A glutamine on a helix of bacterial methylated-DNA--protein-cysteine methyltransferase, a DNA repair protein, sits where the CDR1 and CDR3 loops of a designed nanobody meet this target. Around it lies a mostly helical patch of alanines and isoleucines, mixed with charged side chains.

Target sequence: MACARQLKEYFDGTRRHFDLPLGPRGTEFQLRVWEALTQIPYGQTRSYRDIALAIGKPTAVRAVGAANGRNPLPIVVPCHRVIGSDGSLTGFAGGLEAKTRLLQLEGSLI

Starting nanobody: QVQLQESGGGLVQPGGSLRLSCAASGTISRNYIMGWYRQAPGKERELVASIFRDGGATYAESVEGRFTISRDNVKNTLYLQMNSLKPEDTAMYYCRDFYYDSWGQGTQVTVSS

A model of the two together, with the target as the first chain:
């Protein structure tokens, strides 16, 4: 199974990029948010505000947060890499402990 | 890594047109989100336009219908066609690559009679 193998490699620290066919369904706004998430490199983060700006909806920061939380493919679409502008973790579908561990695995949080 | 260099700015009369270019050194994927931003004196940098993986674009309300963002992946170049220019469009214009979080140094656009 390509997905299971790639996730194992990610958690083993030997994979930083996923090569999987993705076709999530959602509104156009959600799809733009999820596209932007896939373009946050391993080991880096972006703010919710930066995502809103990048997709051309600079006033939609809360809606970006909602779309981030409705991500159907966590880890593969890296919603854990989005944090508050002040560095706060704020939310994650798997809980803040899981988000912390994913960021620590990637080296973006100590 | 990518380095971005803007060009095509200058002085133009109201109602005129300019075409900005942003050349990328290194490999630009046509799949990366890129955008044009601008900063007028005494103001914060603001989004002008973004282009997405599928070639779709979004625009700030103030420029919609007058500006067109486009990308040539063969030339590794991002463009901004600016028509019907107004004095309010006077600013330093920057291109940005979202994946690399890279910015160019900017090109000045001045619209005055």
């Amino acid at each position: 199974m390509a997905c299971a193998r790639q996730l194992k490699e990610y958690f083993d620290g030997t994979r930083r990029h996923f090569d999987l066919p993705l076709g999530p369904r959602g509104t156009e706004f959600q799809l733009r948010v999820w596209e932007a998430l896939t373009q946050i490199p391993y080991g880096q983060t972006r703010s919710y505000r930066d995502i809103a700006l990048a997709i051309g909806k600079p006033t939609a920061v809360r809606a970006v947060g909602a779309a981030n939380g409705r991500n159907p493919l966590p880890i593969v679409v890296p919603c854990h890499r989005v944090i508050g502008s002040d560095g706060s973790l704020t939310g994650f579908a798997g809980g803040l402990e899981a988000k912390t561990r994913l960021l620590q695995l990637e080296g973006s949080l100590i | 890594q990518v380095q971005l260099q803007e060009s095509g700015g200058g002085l133009v009369q109201p109602g005129g047109s300019l075409r900005l270019s942003c050349a990328a050194s290194g490999t630009i994927s046509r799949n990366y989100i890129m955008g044009w931003y601008r900063q007028a004196p005494g103001k914060e940098r603001e989004l002008v336009a973004s282009i997405f993986r599928d070639g779709g674009a979004t625009y700030a309300e103030s420029v919609e219908g007058r500006f067109t963002i486009s990308r040539d992946n063969v030339k590794n170049t991002l463009y901004l066609q600016m028509n019907s220019l107004k004095p309010e469009d006077t600013a330093m214009y920057y291109c940005r690559d979202f994946y690399y979080d890279s910015w160019g140094q900017g090109t000045q656009v001045t619209v005055s009679s």

All structures here are computer models, and every effect on binding is predicted from them rather than measured. Residues are numbered sequentially along each chain, with no antibody numbering scheme. Each mutant makes one substitution in the reference, the best nanobody so far, which is initially the starting design.

Would the Arg53Ser mutant, altered in CDR2, be expected to bind less well than the reference?

Result: No, it is predicted to bind about as well, and the reference stands. The arginine rests against target Glu35 and makes a backbone hydrogen bond with it. Serine keeps that bond and trades the packing for further hydrogen bonding to Glu35, apparently an even exchange.

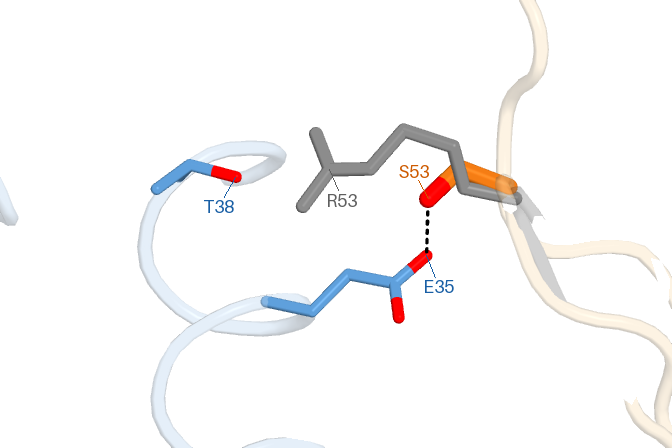
Arg53Ser beside target Glu35 and Thr38, with the old side chain gray, the new one orange and target residues blue. Each close-up shows one of several predicted models, with close polar atoms joined by dashes; the text counts only contacts that most of the models share.

Would Phe98Ile, in CDR3, help or hurt the interaction?

Result: It is predicted to hurt badly. The phenylalanine lies against target Ala36, Gln39, Ile40, Arg46, Ile51 and Ala54, with a backbone hydrogen bond to Arg46. The mutant cannot be placed reliably on the target. Isoleucine is also hydrophobic, so the ring's size and flat shape probably matter.

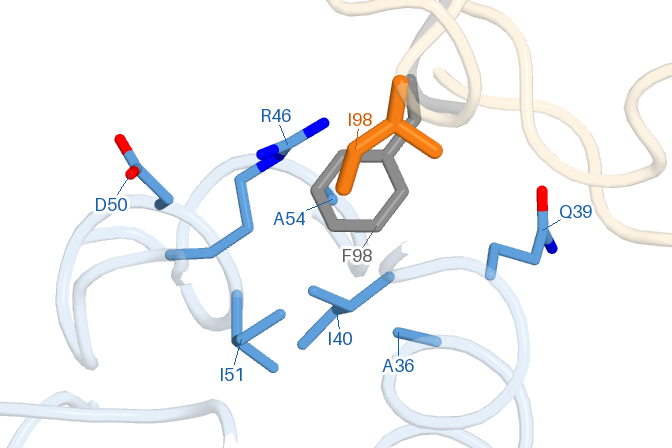
Phe98Ile among target residues including Ala36, Gln39, Arg46 and Ile51.

Does Arg53Asn, in CDR2, impair binding?

Result: Yes, predicted binding is severely impaired. Arginine's contacts with target Glu35 give way to a complex too uncertain to interpret. Since serine, also small and polar, is tolerated here, the contacts do not explain this loss.

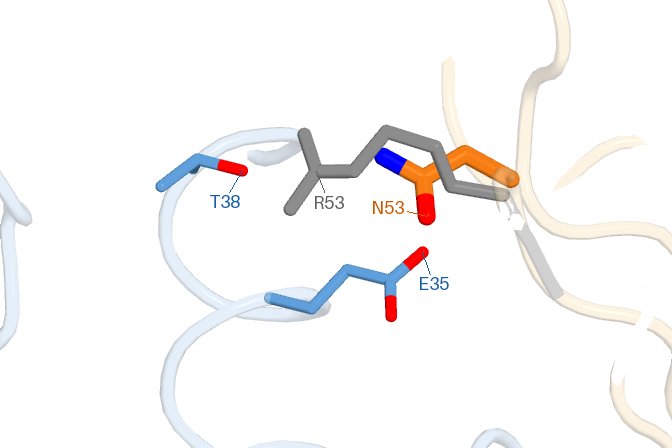
Arg53Asn beside target Glu35 and Thr38.

Can Thr58Trp go into CDR2 without costing binding?

Result: No, binding is expected to drop sharply. The threonine only grazes target Ile55 and Gly56, and with tryptophan no dependable binding geometry emerges. There may be too little room here for a bulky indole.

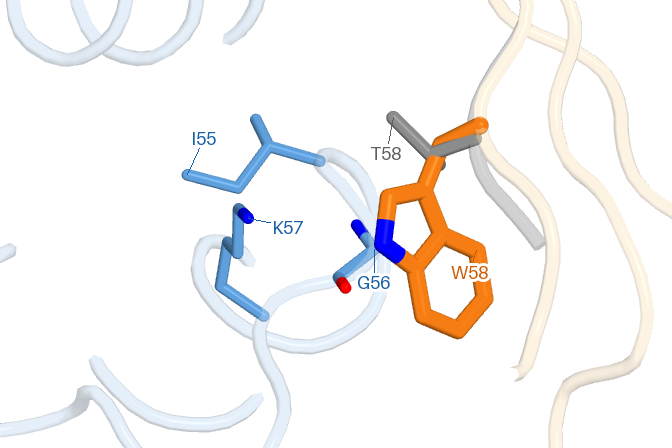
Thr58Trp near target Ile55, Gly56 and Lys57.

Consider Asp54Tyr, in CDR2. Does it raise, lower or preserve binding?

Result: It greatly lowers predicted binding. The aspartate forms a salt bridge with target Arg32, whereas the mutant has no trustworthy placement. Losing the charge pair is a likely cause, though tyrosine's bulk could contribute.

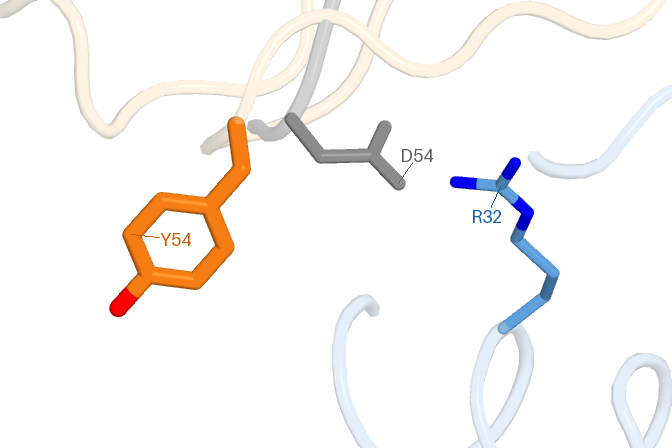
Asp54Tyr with target Arg32.

Would the CDR1 mutant Ile33Asn bind less well than the reference?

Result: Yes, far less well, according to the prediction. The isoleucine nestles against target Glu35, Ala36 and Gln39 and has a backbone hydrogen bond with Gln39. With asparagine the fit becomes uncertain, plausibly because a polar amide is a poor cover for the alanine and its neighbors' carbon stems.

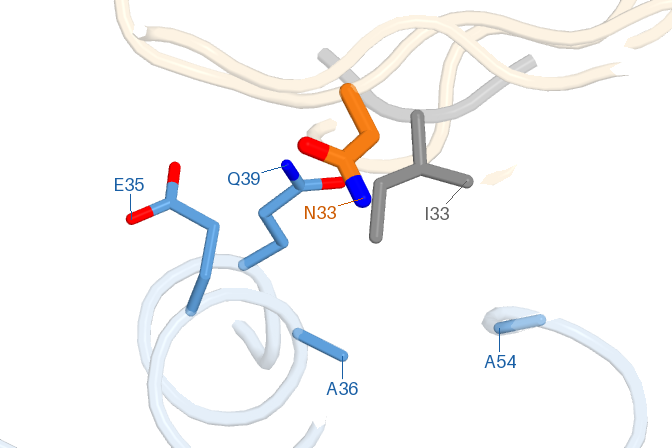
Ile33Asn with target Glu35, Ala36, Gln39 and Ala54.

Would Phe98Lys, in CDR3, help or hurt?

Result: It hurts greatly in the model. The ring's broad contact, including target Ala36, Ile40 and Ile51, is replaced by no credible arrangement. Lysine lacks a flat face, and its charge is probably costly to bury among nonpolar groups and beside target Arg46.

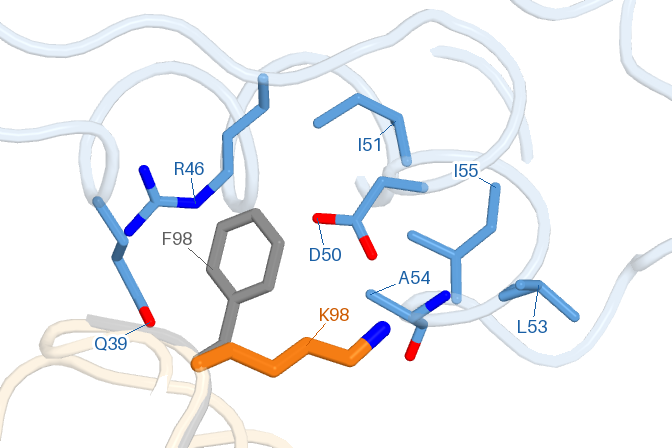
Phe98Lys, laid onto the reference's pose, near target Gln39, Arg46, Asp50 and Ile51.

Does Ser50Gln, in CDR2, weaken binding?

Result: Yes, computed binding is weaker. The serine hydrogen-bonds to the backbone of target Ala54. Glutamine keeps that bond, reaches the backbone of target Leu53 and leans on Ala54, while nanobody Tyr32 gains a backbone hydrogen bond with target Gln39. However, nanobody Phe52 loses its packing against target Glu35, and nanobody Phe98 its packing against target Ala36. The longer side chain may shift the interface at a cost that new hydrogen bonds cannot repay.

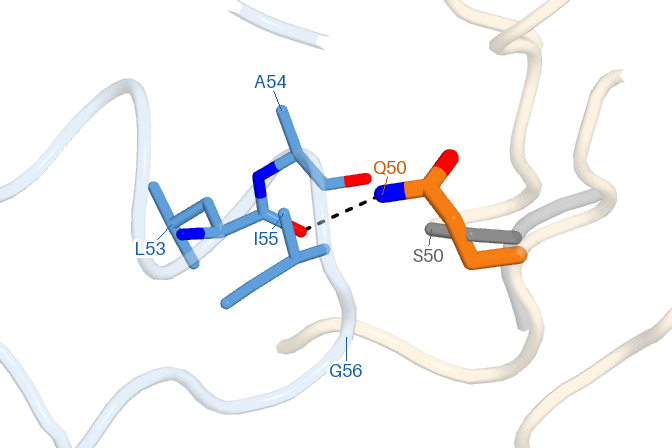
Ser50Gln alongside target Leu53, Ala54, Ile55 and Gly56.

Can Ile28Asp, in CDR1, be made without losing binding?

Result: Yes, binding is predicted to improve, and this mutant becomes the reference. Neither residue has a lasting contact with the target, so the contacts do not account for the gain. Aspartate may simply suit an exposed loop position better.

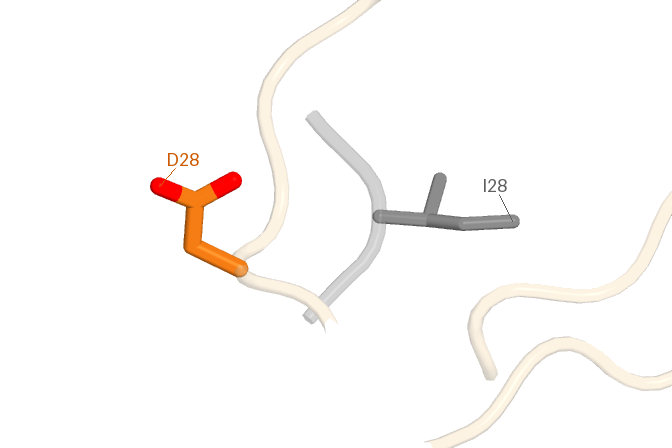
Ile28Asp, with the old nanobody laid onto the new pose and no target residue near enough to draw.

Consider Tyr100Glu, in CDR3. Is binding raised, lowered or preserved?

Result: Modelled binding falls far below the reference, which now carries Asp28. Both tyrosine and glutamate merely brush target Arg46, and no salt bridge appears. Elsewhere, nanobody Ile33 stops packing against target Glu35. These small changes hardly explain so large a loss; perhaps tyrosine supports the shape of CDR3.

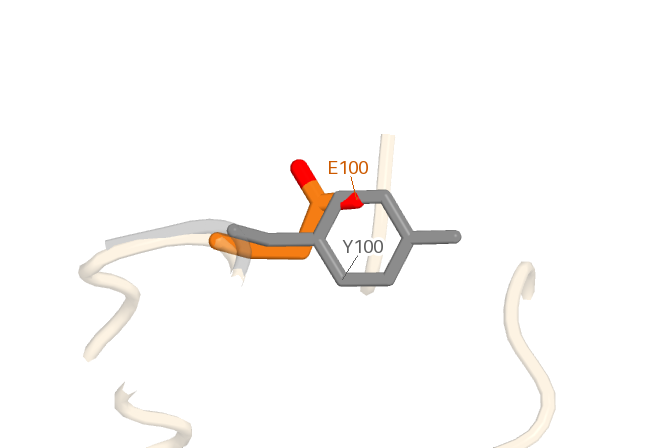
Tyr100Glu, with no target residue near enough to draw.

Would the CDR2 mutant Ser50Thr bind less well than the reference?

Result: No, its predicted binding is about the same, and serine stays. Both residues hydrogen-bond to the backbone of target Ala54. A short side chain bearing a hydroxyl seems to fit where the longer glutamine fares worse.

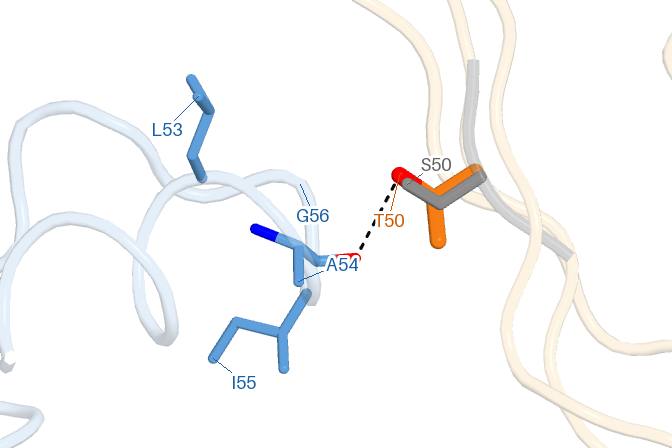
Ser50Thr alongside target Leu53, Ala54, Ile55 and Gly56.

Would Phe98Trp, in CDR3, help or hurt the interaction?

Result: It is predicted to help, and Trp98 joins Asp28 in the reference. Tryptophan retains phenylalanine's contacts with target Ala36, Gln39, Arg46, Ile51 and Ala54, gives up Ile40 and picks up Asp50. It also hydrogen-bonds to the backbone of target Ala36. The indole probably succeeds by keeping the aromatic face that isoleucine and lysine lack while adding a hydrogen-bond donor.

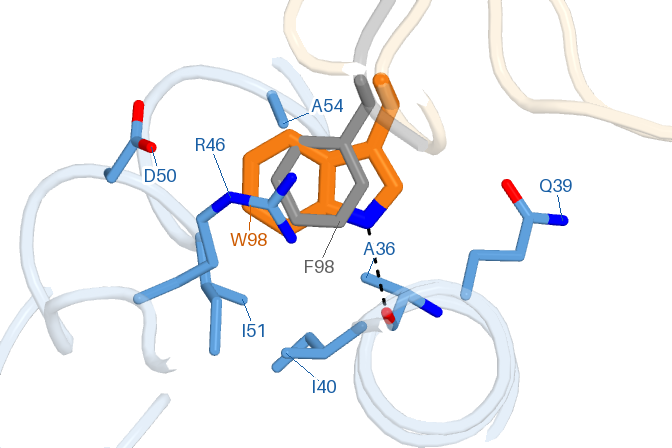
Phe98Trp among target residues including Ala36, Gln39, Arg46 and Asp50.

Does Ser50Thr impair binding now that the nanobody carries Trp98?

Result: No, predicted binding is left intact, and the reference is unchanged. Threonine preserves serine's hydrogen bond to the backbone of target Ala54 and now also touches target Ile55, without evident benefit.

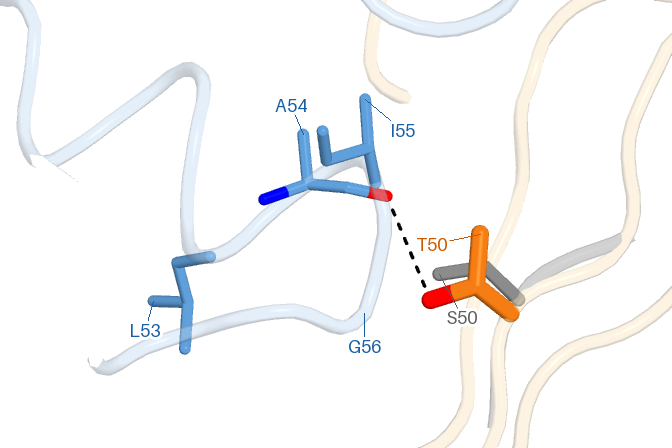
Ser50Thr with target Leu53, Ala54, Ile55 and Gly56.

Can CDR3 take Arg96Val without a loss of binding?

Result: No, a steep drop is expected. This arginine, close to the like charge of target Arg46 in the starting design, forms a salt bridge with target Asp50 in the current reference. The valine mutant finds no convincing position on the target, presumably for lack of both reach and charge.

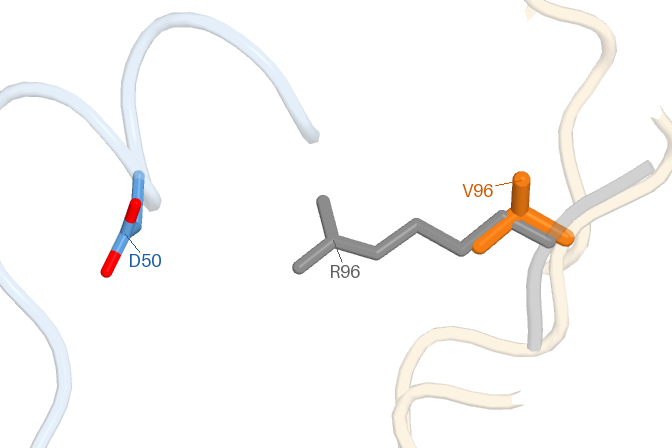
Arg96Val with target Asp50.

Consider Asp101Asn, in CDR3. Does it raise, lower or preserve binding?

Result: It preserves computed binding, and aspartate is retained. The aspartate sits near target Asp50, another negative charge, whereas the neutral asparagine rests against target Arg46. Removing the apparent repulsion brings no clear gain, which suggests that it costs little.

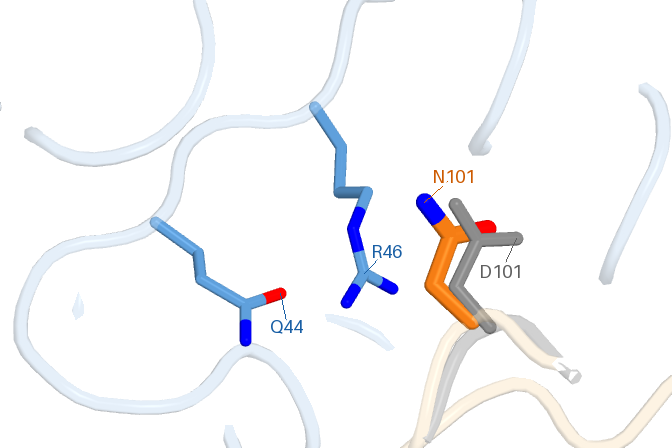
Asp101Asn near target Gln44 and Arg46.

Would the CDR1 mutant Ile33Pro bind less well than the reference?

Result: Yes, it is predicted to bind far less well. Isoleucine covers target Glu35, Ala36 and Gln39, while the proline complex is too doubtful to read. Proline constrains the backbone and lacks an amide hydrogen, which may disrupt the backbone bond with Gln39. Asparagine also fares badly, so isoleucine's nonpolar shape probably matters too.

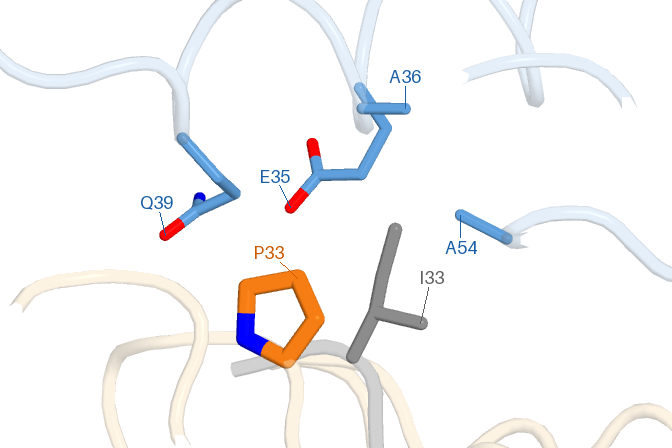
Ile33Pro with target Glu35, Ala36, Gln39 and Ala54.

The best design overall carries Ile28Asp and Phe98Trp. It is predicted to bind far better than the starting nanobody, with moderate confidence in the modelled interface.

Final nanobody: QVQLQESGGGLVQPGGSLRLSCAASGTDSRNYIMGWYRQAPGKERELVASIFRDGGATYAESVEGRFTISRDNVKNTLYLQMNSLKPEDTAMYYCRDWYYDSWGQGTQVTVSS

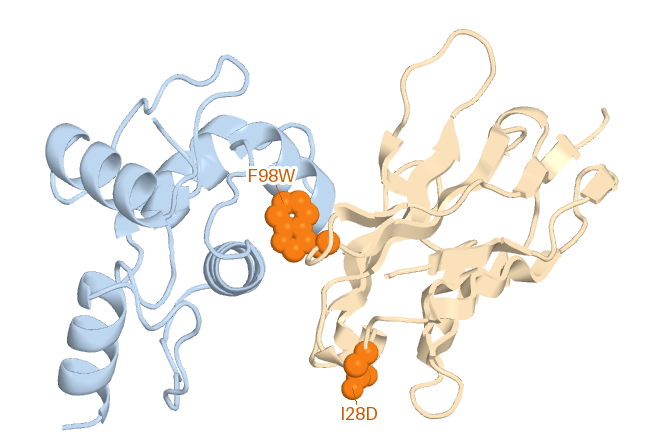
The whole final complex, with the target pale blue, the nanobody pale orange and the Ile28Asp and Phe98Trp side chains as orange spheres.

For this target, the predictions favor a large aromatic at nanobody position 98, with tryptophan the best tried, lying among target Ala36, Gln39, Arg46 and Ile51. They favor nonpolar Ile33 against the helix bearing target Gln39, and a small hydroxyl side chain at position 50 for the backbone of target Ala54. Complementary charges are preferred too: nanobody Asp54 for target Arg32, and nanobody Arg96 for target Asp50. Nanobody Phe52 and Tyr99 also pack against the target, but remain untested.

Elsewhere in the nanobody, the predictions prefer Asp28 and Tyr100 despite little or no direct contact, and they tolerate serine at 53 and asparagine at 101. They disfavor isoleucine or lysine at 98, asparagine or proline at 33, glutamine at 50, asparagine at 53, tryptophan at 58, glutamate at 100, and giving up either salt bridge.